# Fitting an antibody to the loops of ribonuclease C2

Glycine offers no side chain to grip, while arginine and asparagine need polar partners to replace the water they lose on burial. That was the chemical problem at this site on guanyl-specific ribonuclease C2 from Aspergillus clavatus, a surface made mostly of loops carrying all three.

Target sequence: DCDYTCGSHCYSASAVSDAQSAGYQLYSAGQSVGRSRYPHQYRNYEGFNFPVSGNYYEWPILSSGSTYNGGSPGADRVVFNDNDELAGLITHTGASGNGFVACSGW

Starting antibody Fv: VH: EVQLVQSGAEVKKPGESLKISCKGSGYNFTLSWIGWVRQMPGKGLEWMGIIFLLNDVIRYSPSFQGQVTISADKSITTAYLQWSSLKASDTAMYYCARFDWTTDDDPMHWGQGTLVTVSS VL: DIVMTQTPLSSPVTLGQPASISCRSSQSLVDFDGIEVLYWLQQRPGQPPRLLIYEASKRASGVPDRFSGSGAGTDFTLKISRVEAEDVGVYYCMQELDDKYTFGGGTKVEIK

The two are predicted to dock like this:
């Protein structure tokens, strides 16, 4: 079973934790990777009801199971806050334009 | 200052092996990626493949899959392109290119090129 | 594979006059983040390629403002407002969508 689902992409809790850890390590170092400079601030213009507060940051999570490396980010993002707390998962899959919809499971 | 310095020109015979190099100087080597580009005499540019240095993932163009090996040694900030058995049709100029998105206005840098000539 | 078609193949231009180069892709070059992953490169005779434009319209560092890029989706244009002798060379468009890299066939700019 999937702990989280983004479109047709299934993620385990451990896959999400691994992605979050990689993103937070770069965040903590003040570093970013890739054309869109991940991780970067997610302003939550979509208005998701995240279960944690703070400033939010988005980081790609890849359906392949590999850690994001600066290449194509795919559709799915892990969102975490200033304190390395998981806020949720969001995806471009099923959204209009370059907007987001919530993945299931959070 | 970001620079990519490639190894010198090579004259080889068919069937010989070859490994050419692209040494980067600068910061954030692991946050960038390196591509290899072939330019046959009088022709345009062709992507051969790319290595993502953060996690060492390599992607080859379908035309070059199995034809060359791309690798890197992060300890000396150097990427490599390697043939196990050269053909006369491998005669070309080979460029490396670095993509580095940590700055706003200069995300791509090119090496000076390595001319490889394969003839009997 | 995404096909990149450049026109014209050759552009002889009188010194000081404008040049315009077209690049058409077989599919949209907008990535998941809404970015046009389209580049313009210049290759002067005997030199490696040089980045001119990235993200369809952003000028790279040190590129004169007579170079401009425009377009969206599948149709892109590089313009040189006043061609100078140093602008002689071959110009390539390049796309990077989904880590699949394709160059256009090139456009040779020369002074007539």
């Amino acid at each position: 079973d999937c702990d989280y689902t983004c479109g047709s992409h299934c993620y385990s809790a451990s896959a999400v934790s691994d992605a979050q850890s990689a993103g937070y390590q770069l965040y903590s170092a003040g570093q970013s990777v890739g054309r869109s400079r991940y991780p970067h601030q997610y302003r939550n213009y979509e208005g998701f009801n995240f279960p944690v507060s703070g400033n939010y940051y988005e980081w790609p999570i890849l359906s392949s199971g590999s850690t994001y490396n600066g290449g194509s980010p795919g559709a799915d993002r892990v969102v975490f806050n200033d304190n390395d707390e998981l806020a949720g998962l969001i995806t471009h899959t099923g959204a209009s334009g370059n907007g987001f919809v919530a993945c299931s499971g959070w | 200052e970001v620079q990519l310095v490639q190894s010198g020109a090579e004259v080889k015979k068919p069937g010989e092996s070859l490994k050419i190099s692209c040494k980067g100087s600068g910061y954030n080597f692991t946050l960038s990626w390196i591509g290899w580009v072939r330019q046959m005499p009088g022709k345009g540019l062709e992507w051969m493949g790319i290595i993502f240095l953060l996690n060492d993932v390599i992607r080859y163009s379908p035309s070059f899959q199995g034809q060359v090996t791309i690798s890197a040694d992060k300890s000396i900030t150097t990427a490599y392109l390697q043939w196990s058995s050269l053909k006369a049709s491998d005669t070309a100029m080979y460029y490396c290119a670095r993509f580095d998105w940590t700055t706003d206005d200069d995300p791509m840098h090119w090496g000076q090129g390595t001319l490889v000539t394969v003839s009997s | 594979d995404i096909v990149m078609t450049q026109t014209p193949l050759s552009s002889p231009v009188t010194l000081g006059q404008p040049a315009s180069i077209s690049c058409r892709s077989s599919q949209s070059l907008v990535d998941f983040d809404g970015i046009e992953v389209l580049y313009w490169l210049q290759q002067r005779p005997g030199q490696p390629p040089r980045l001119l434009i990235y993200e369809a319209s952003k000028r790279a560092s040190g590129v004169p403002d007579r170079f401009s890029g425009s377009g969206a989706g599948t149709d892109f244009t590089l313009k040189i407002s006043r061609v100078e002798a140093e602008d002689v060379g071959v110009y390539y468009c390049m796309q990077e969508l989904d880590d699949k890299y394709t160059f256009g066939g090139g456009t040779k700019v020369e002074i007539k």

All structures and binding effects here were computed rather than measured. Numbering is sequential along each chain, and antibody residues are marked VH or VL.

## 1. VH F52S and T103D

VH F52 rested against target N69 and G71, and the VH T103 backbone hydrogen-bonded to target R37. Predicted binding was reduced. The serine hydrogen-bonded to N69 but missed G71, the aspartate found no steady partner, and VH W33 shifted its contacts. Either mutation could have been responsible.

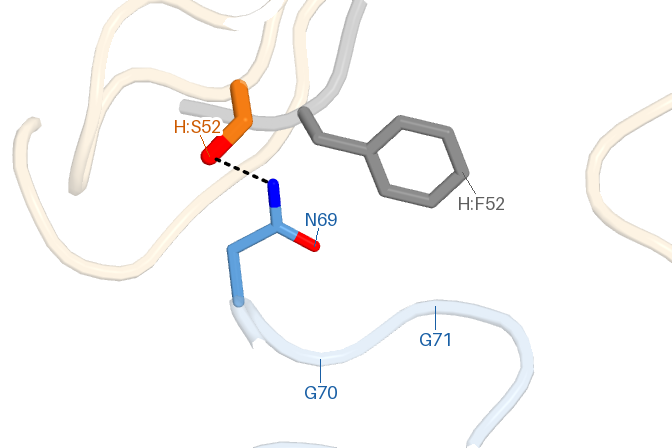
VH F52S near target N69, G70 and G71, with the old side chain gray, the new one orange and target residues blue. The close-ups each come from a single predicted structure, whose polar contacts are dashed; only those that persist from model to model count as bonds in the text.

## 2. VH F52Y

This mutation added a hydroxyl to the ring lying against target N69 and G71. It was expected to help, and the mutant became the running best. Tyrosine touched the same residues, so the contacts did not explain the gain.

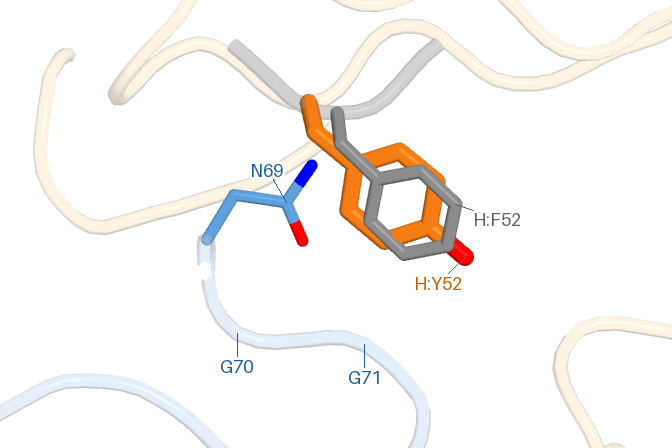
VH F52Y beside target N69, G70 and G71.

## 3. VH D56S and V57E

VH D56 had no steady target contact, and VH V57 only grazed target N69. The pair was predicted to stabilize the complex and was carried forward. Glutamate accepted a hydrogen bond from N69, which valine's side chain cannot do. That was a plausible cause, although an indirect effect of the serine could not be excluded.

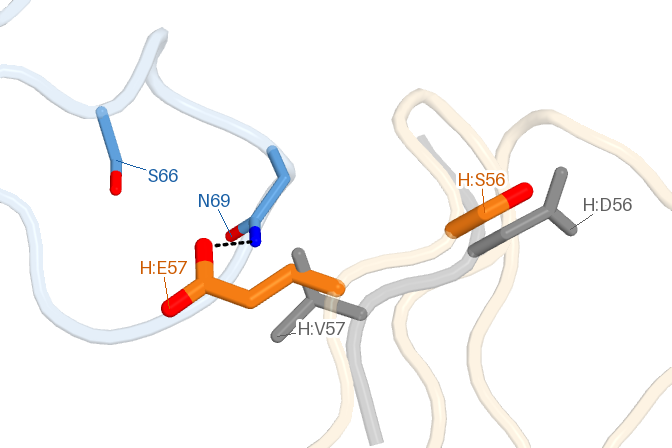
VH V57E and D56S with target S66 and N69.

## 4. VH W33S, T102S and T103P

VH W33 covered target G34 and G70, VH T102 brushed target S32 and R37, and VH T103 bonded to R37 through its backbone. Predicted binding improved, and all three mutations were kept. Neither serine made steady contact, but proline lay against R37 and VH L31 reached target V33. Less bulk or a stiffer loop may have improved the fit.

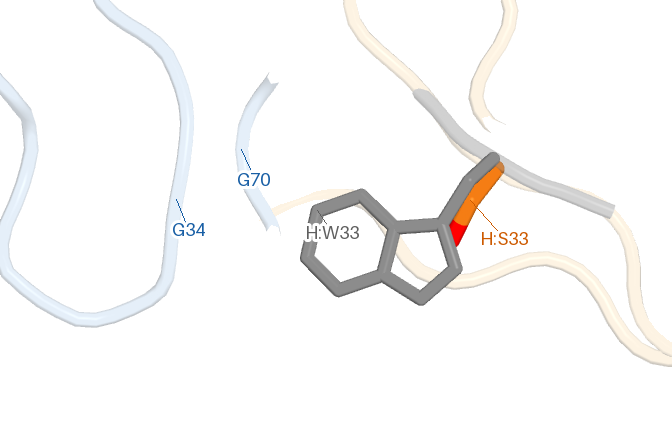
VH W33S near target G34 and G70.

## 5. VH L31Y with VL F32T and G34H

VH L31 touched target Q31 and V33, VL F32 met target G74, A75 and H92, and VL G34 skimmed target N98. Predicted binding was essentially unchanged. Tyrosine kept leucine's partners, threonine traded H92 for a hydrogen bond to the G74 backbone, and histidine bonded to target G97 and N98. Gains and losses may have cancelled.

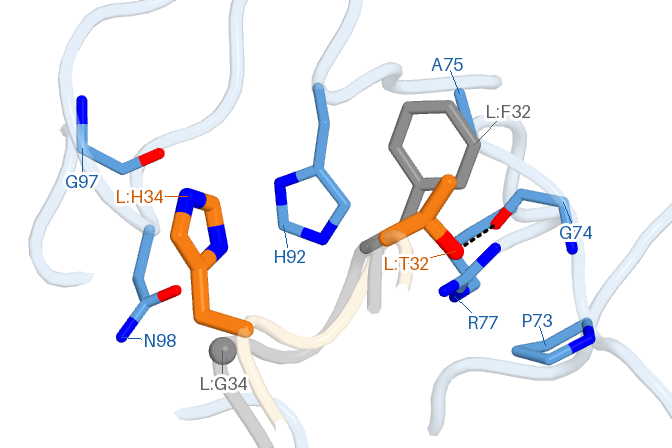
VL F32T and G34H among target G74, A75, H92, G97 and N98.

## 6. VH P103E

VH P103 sat against target R37. Glutamate there was expected neither to help nor to hurt. It hardly reached the arginine and formed no salt bridge, suggesting that a nearby opposite charge was not enough.

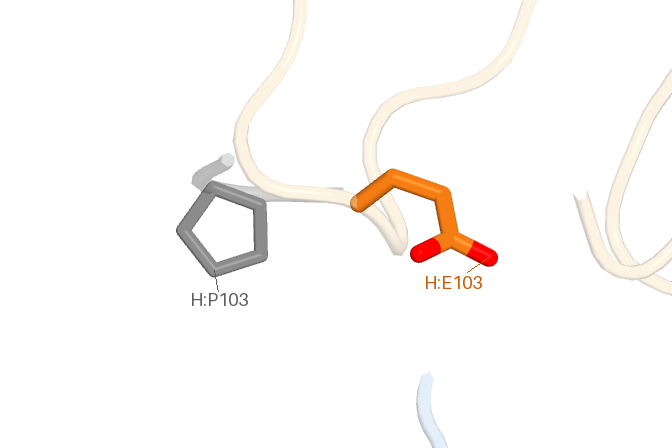
VH P103E, with the old binder laid onto the new pose and no target residue close enough to draw.

## 7. VH P103E with VL E96D

VH P103 contacted target R37, while VL E96 lay along target R35 and formed a salt bridge with it. Predicted binding stayed level with the running best. Glutamate again only grazed R37. The shorter aspartate lost the packing but kept the bridge, probably the more important interaction.

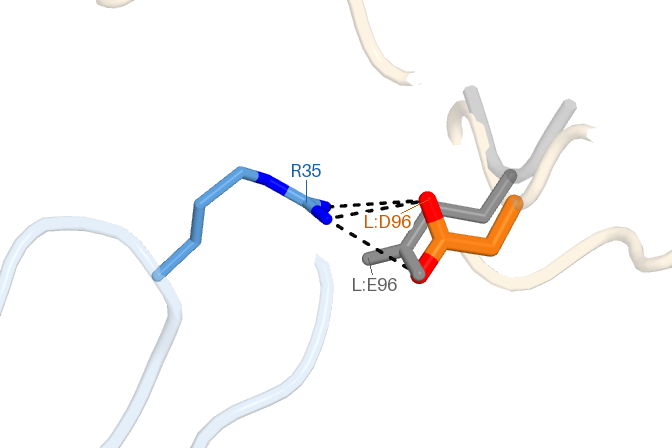
VL E96D beside target R35.

## 8. VH S56D and P103T

These reversions replaced a serine without steady contacts and the proline against target R37. The mutant was expected to bind about equally well. Threonine's backbone bond to R37 returned, as did a salt bridge from VH D104. This hinted that neither VH S56 nor P103 had been essential to the earlier gains.

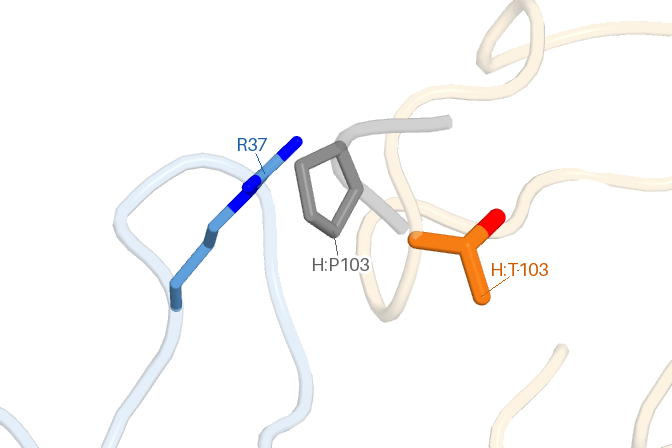
VH P103T next to target R37.

## 9. VH Y52F and W101Y with VL E96D

In the running best, VH Y52 spanned target N69 to G71, VH W101 covered target G34 and R35, and VL E96 paired with R35. Predicted binding barely moved. Phenylalanine lost target G70, the new tyrosine added a hydrogen bond to R35, and aspartate kept the salt bridge. Extra bonding to R35, also from VL Y39, may have offset the missing hydroxyl.

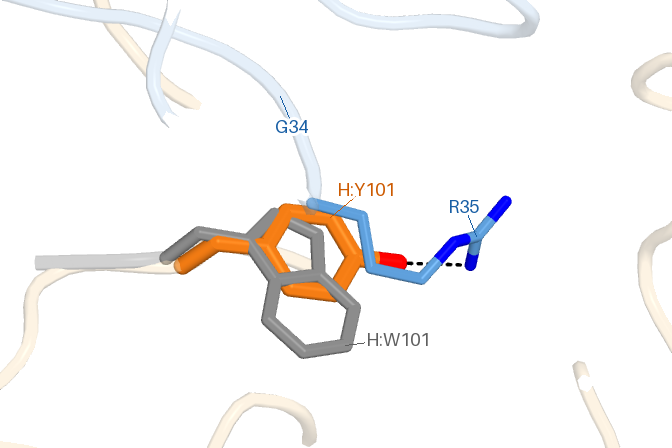
VH W101Y with target G34 and R35.

## 10. VH L31W

VH L31 leaned on target Q31 and V33. Tryptophan was predicted to destabilize the complex. It reached target L26 and hydrogen-bonded to Q31, but VH N55 lost its bond to the target T67 backbone and VL D33 its packing against target Y38. The bulky ring may have displaced better contacts elsewhere.

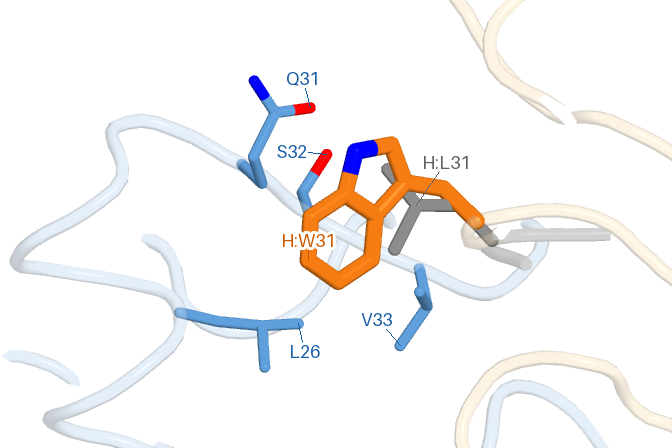
VH L31W among target L26, Q31, S32 and V33.

## 11. VL F32Y

VL F32 nestled against target G74, A75 and H92, with a backbone hydrogen bond to H92. The mutation left predicted binding about the same. Tyrosine preserved those contacts, and its hydroxyl apparently added little.

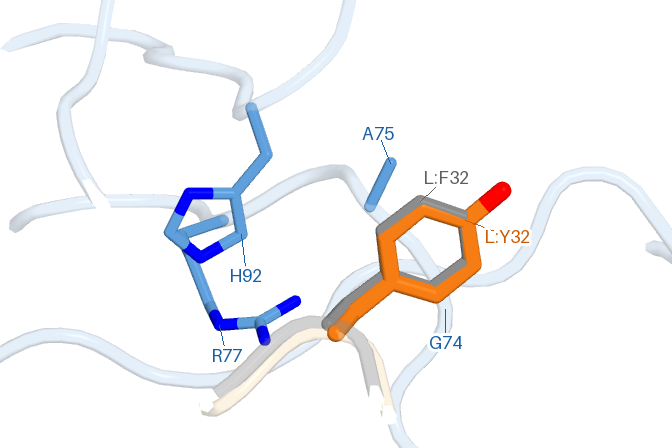
VL F32Y with target G74, A75, R77 and H92.

## 12. VL E36Q and E96D

VL E36 had no steady partner, whereas VL E96 paired with target R35. The mutant was expected to be neither a stronger nor a weaker binder. Glutamine stayed clear of the target and aspartate held the salt bridge, again suggesting that either acid could serve R35.

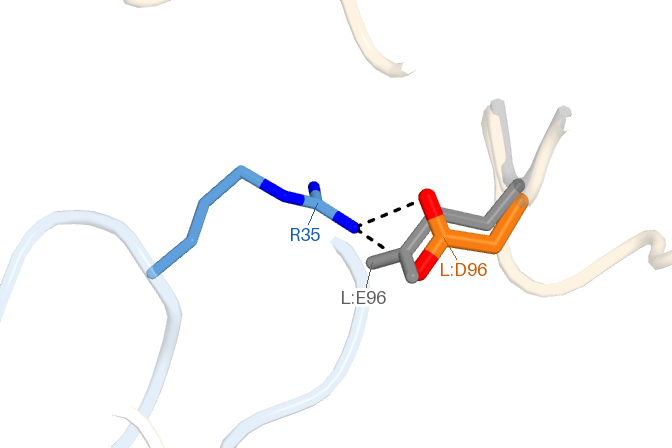
VL E96D near target R35.

## 13. VH Y52Q with VL G34Y

VH Y52 lay across target N69 to G71, and VL G34 scarcely met target N98. Together the mutations were expected to hurt. Glutamine retained only N69, and although the new tyrosine reached target H92, G97 and N98, VL D33 lost its hold on target Y38. Uncovered glycines or a disturbed VL loop could have been the cause.

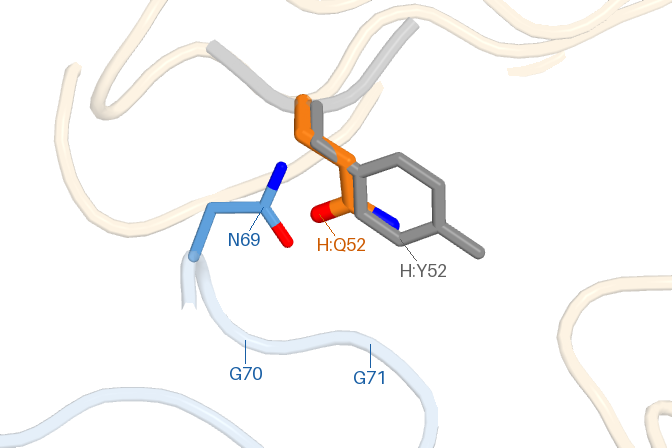
VH Y52Q beside target N69, G70 and G71.

## 14. VH Y52L with VL D98H and D99T

VH Y52 covered target N69 to G71, VL D98 brushed target S72, and VL D99 touched G71 and S72, bonding to the latter's backbone. This mutant was expected to be a far weaker binder. Leucine reached only N69, histidine remained marginal, and threonine kept the hydrogen bond but no longer packed against S72. Loosening this target loop from both chains probably compounded the damage.

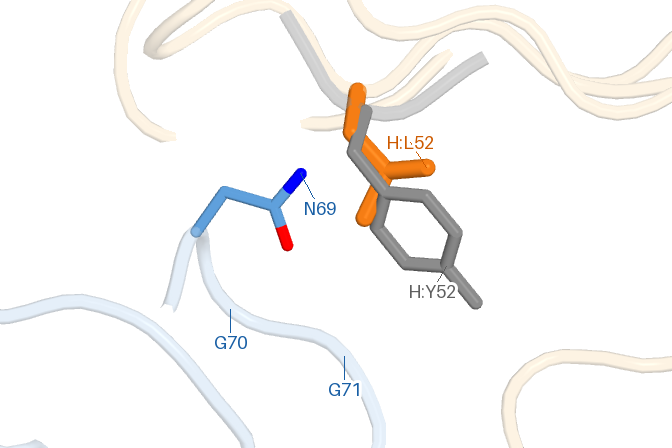
VH Y52L near target N69, G70 and G71.

## 15. VH W101Y

VH W101 rested on target G34 and R35, its backbone bonded to target R37. Predicted binding was unchanged. Tyrosine reproduced these contacts, so the smaller ring seemed sufficient, even though VH P103 slipped off R37.

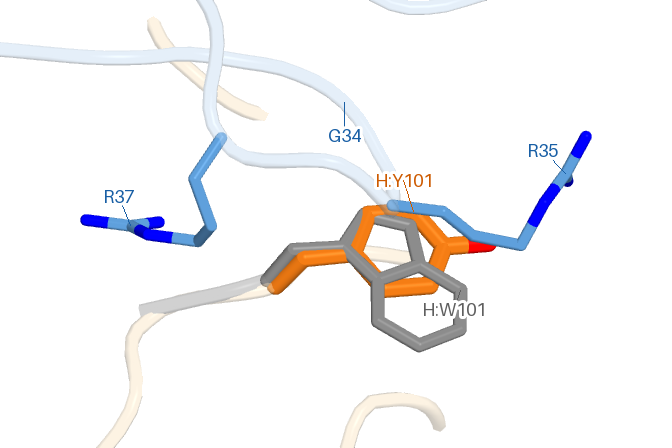
VH W101Y with target G34, R35 and R37.

## 16. VL F32T, G34L and E55K

VL F32 contacted target G74, A75 and H92, while VL G34 and E55 grazed target N98 and R35, respectively. The complex was predicted to be about as stable as before. Threonine bonded to the G74 backbone, and leucine lay against target G97 and N98, perhaps compensating for the lost ring. Lysine hardly met R35, which may explain why the charge reversal was tolerated.

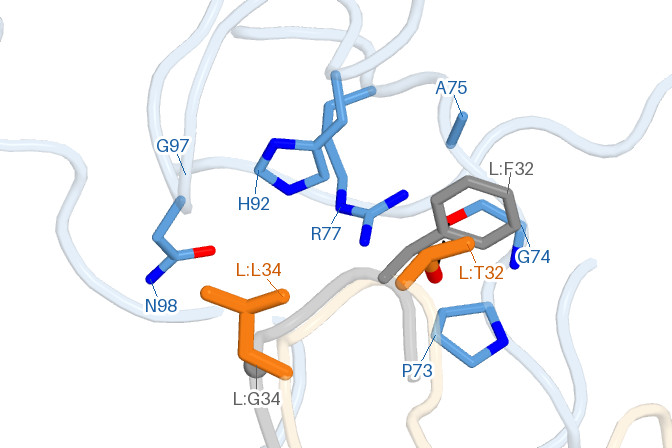
VL F32T and G34L among target G74, A75, H92, G97 and N98.

## 17. VH L54F and N55H

VH L54 touched target V33 and N69, and VH N55 hydrogen-bonded to N69 and the target T67 backbone. Predicted binding fell. Phenylalanine additionally reached target L26 and W59, but histidine merely rested on T67. The added hydrophobic contact probably failed to repay the lost hydrogen bonds, though neither mutation was tested alone.

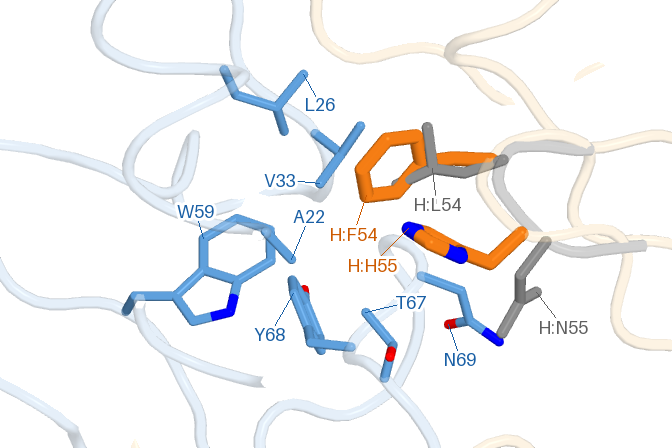
VH L54F and N55H with target L26, V33, W59, T67 and N69.

## 18. VH Y52H with VL F32L

VH Y52 spanned target N69 to G71, and VL F32 met target G74, A75 and H92. The pair was predicted to destabilize the complex. Histidine lost target G70, leucine lost G74, and VL D33 came close to the like-charged target E58. Poorer glycine coverage and charge repulsion may both have contributed.

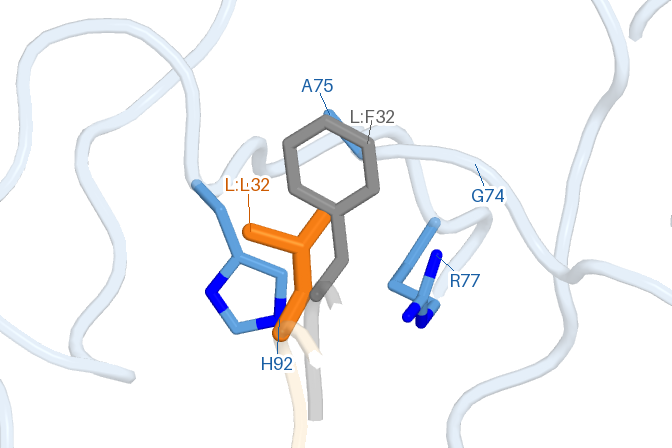
VL F32L beside target G74, A75, R77 and H92.

## What this target wanted from a binder

Mutant 4 was the overall best, carrying VH W33S, F52Y, D56S, V57E, T102S and T103P with VL unchanged. It was expected to be a far stronger binder than the start, and its interface was modelled with confidence.

Final sequence: VH: EVQLVQSGAEVKKPGESLKISCKGSGYNFTLSSIGWVRQMPGKGLEWMGIIYLLNSEIRYSPSFQGQVTISADKSITTAYLQWSSLKASDTAMYYCARFDWSPDDDPMHWGQGTLVTVSS VL: DIVMTQTPLSSPVTLGQPASISCRSSQSLVDFDGIEVLYWLQQRPGQPPRLLIYEASKRASGVPDRFSGSGAGTDFTLKISRVEAEDVGVYYCMQELDDKYTFGGGTKVEIK

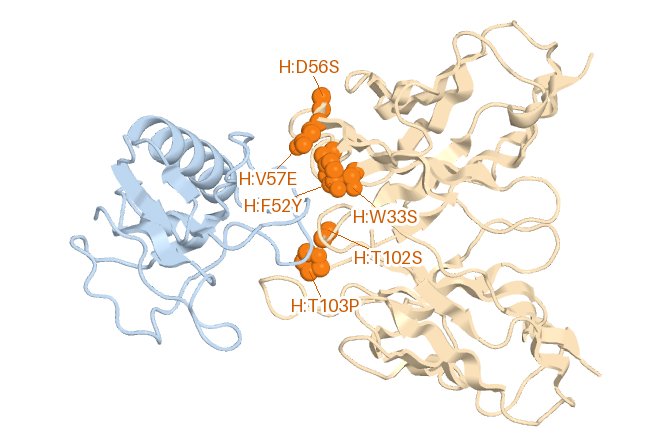
The final complex, with the target pale blue, the binder pale orange and side chains that differ from the start as orange spheres.

The predictions favored a six-membered aromatic ring at VH 52, preferably tyrosine, over target N69 to G71. Around it they favored leucine at VH 54 and hydrogen-bonding partners for target N69 at VH N55 and E57, with VL D99 holding target S72. A small residue at VH 33 suited the site, though it was tested only in combination.

For the target's arginines, the favored models used tryptophan or tyrosine at VH 101 and acids at VL 31 and 96 around target R35, with VL D33 pairing with target R77. VL 32 accepted phenylalanine or tyrosine, or threonine when accompanied by a larger VL 34.

The predictions disfavored tryptophan at VH 31, combinations placing serine, glutamine, leucine or histidine at VH 52, and extra packing gained at the expense of the VH N55 hydrogen bonds.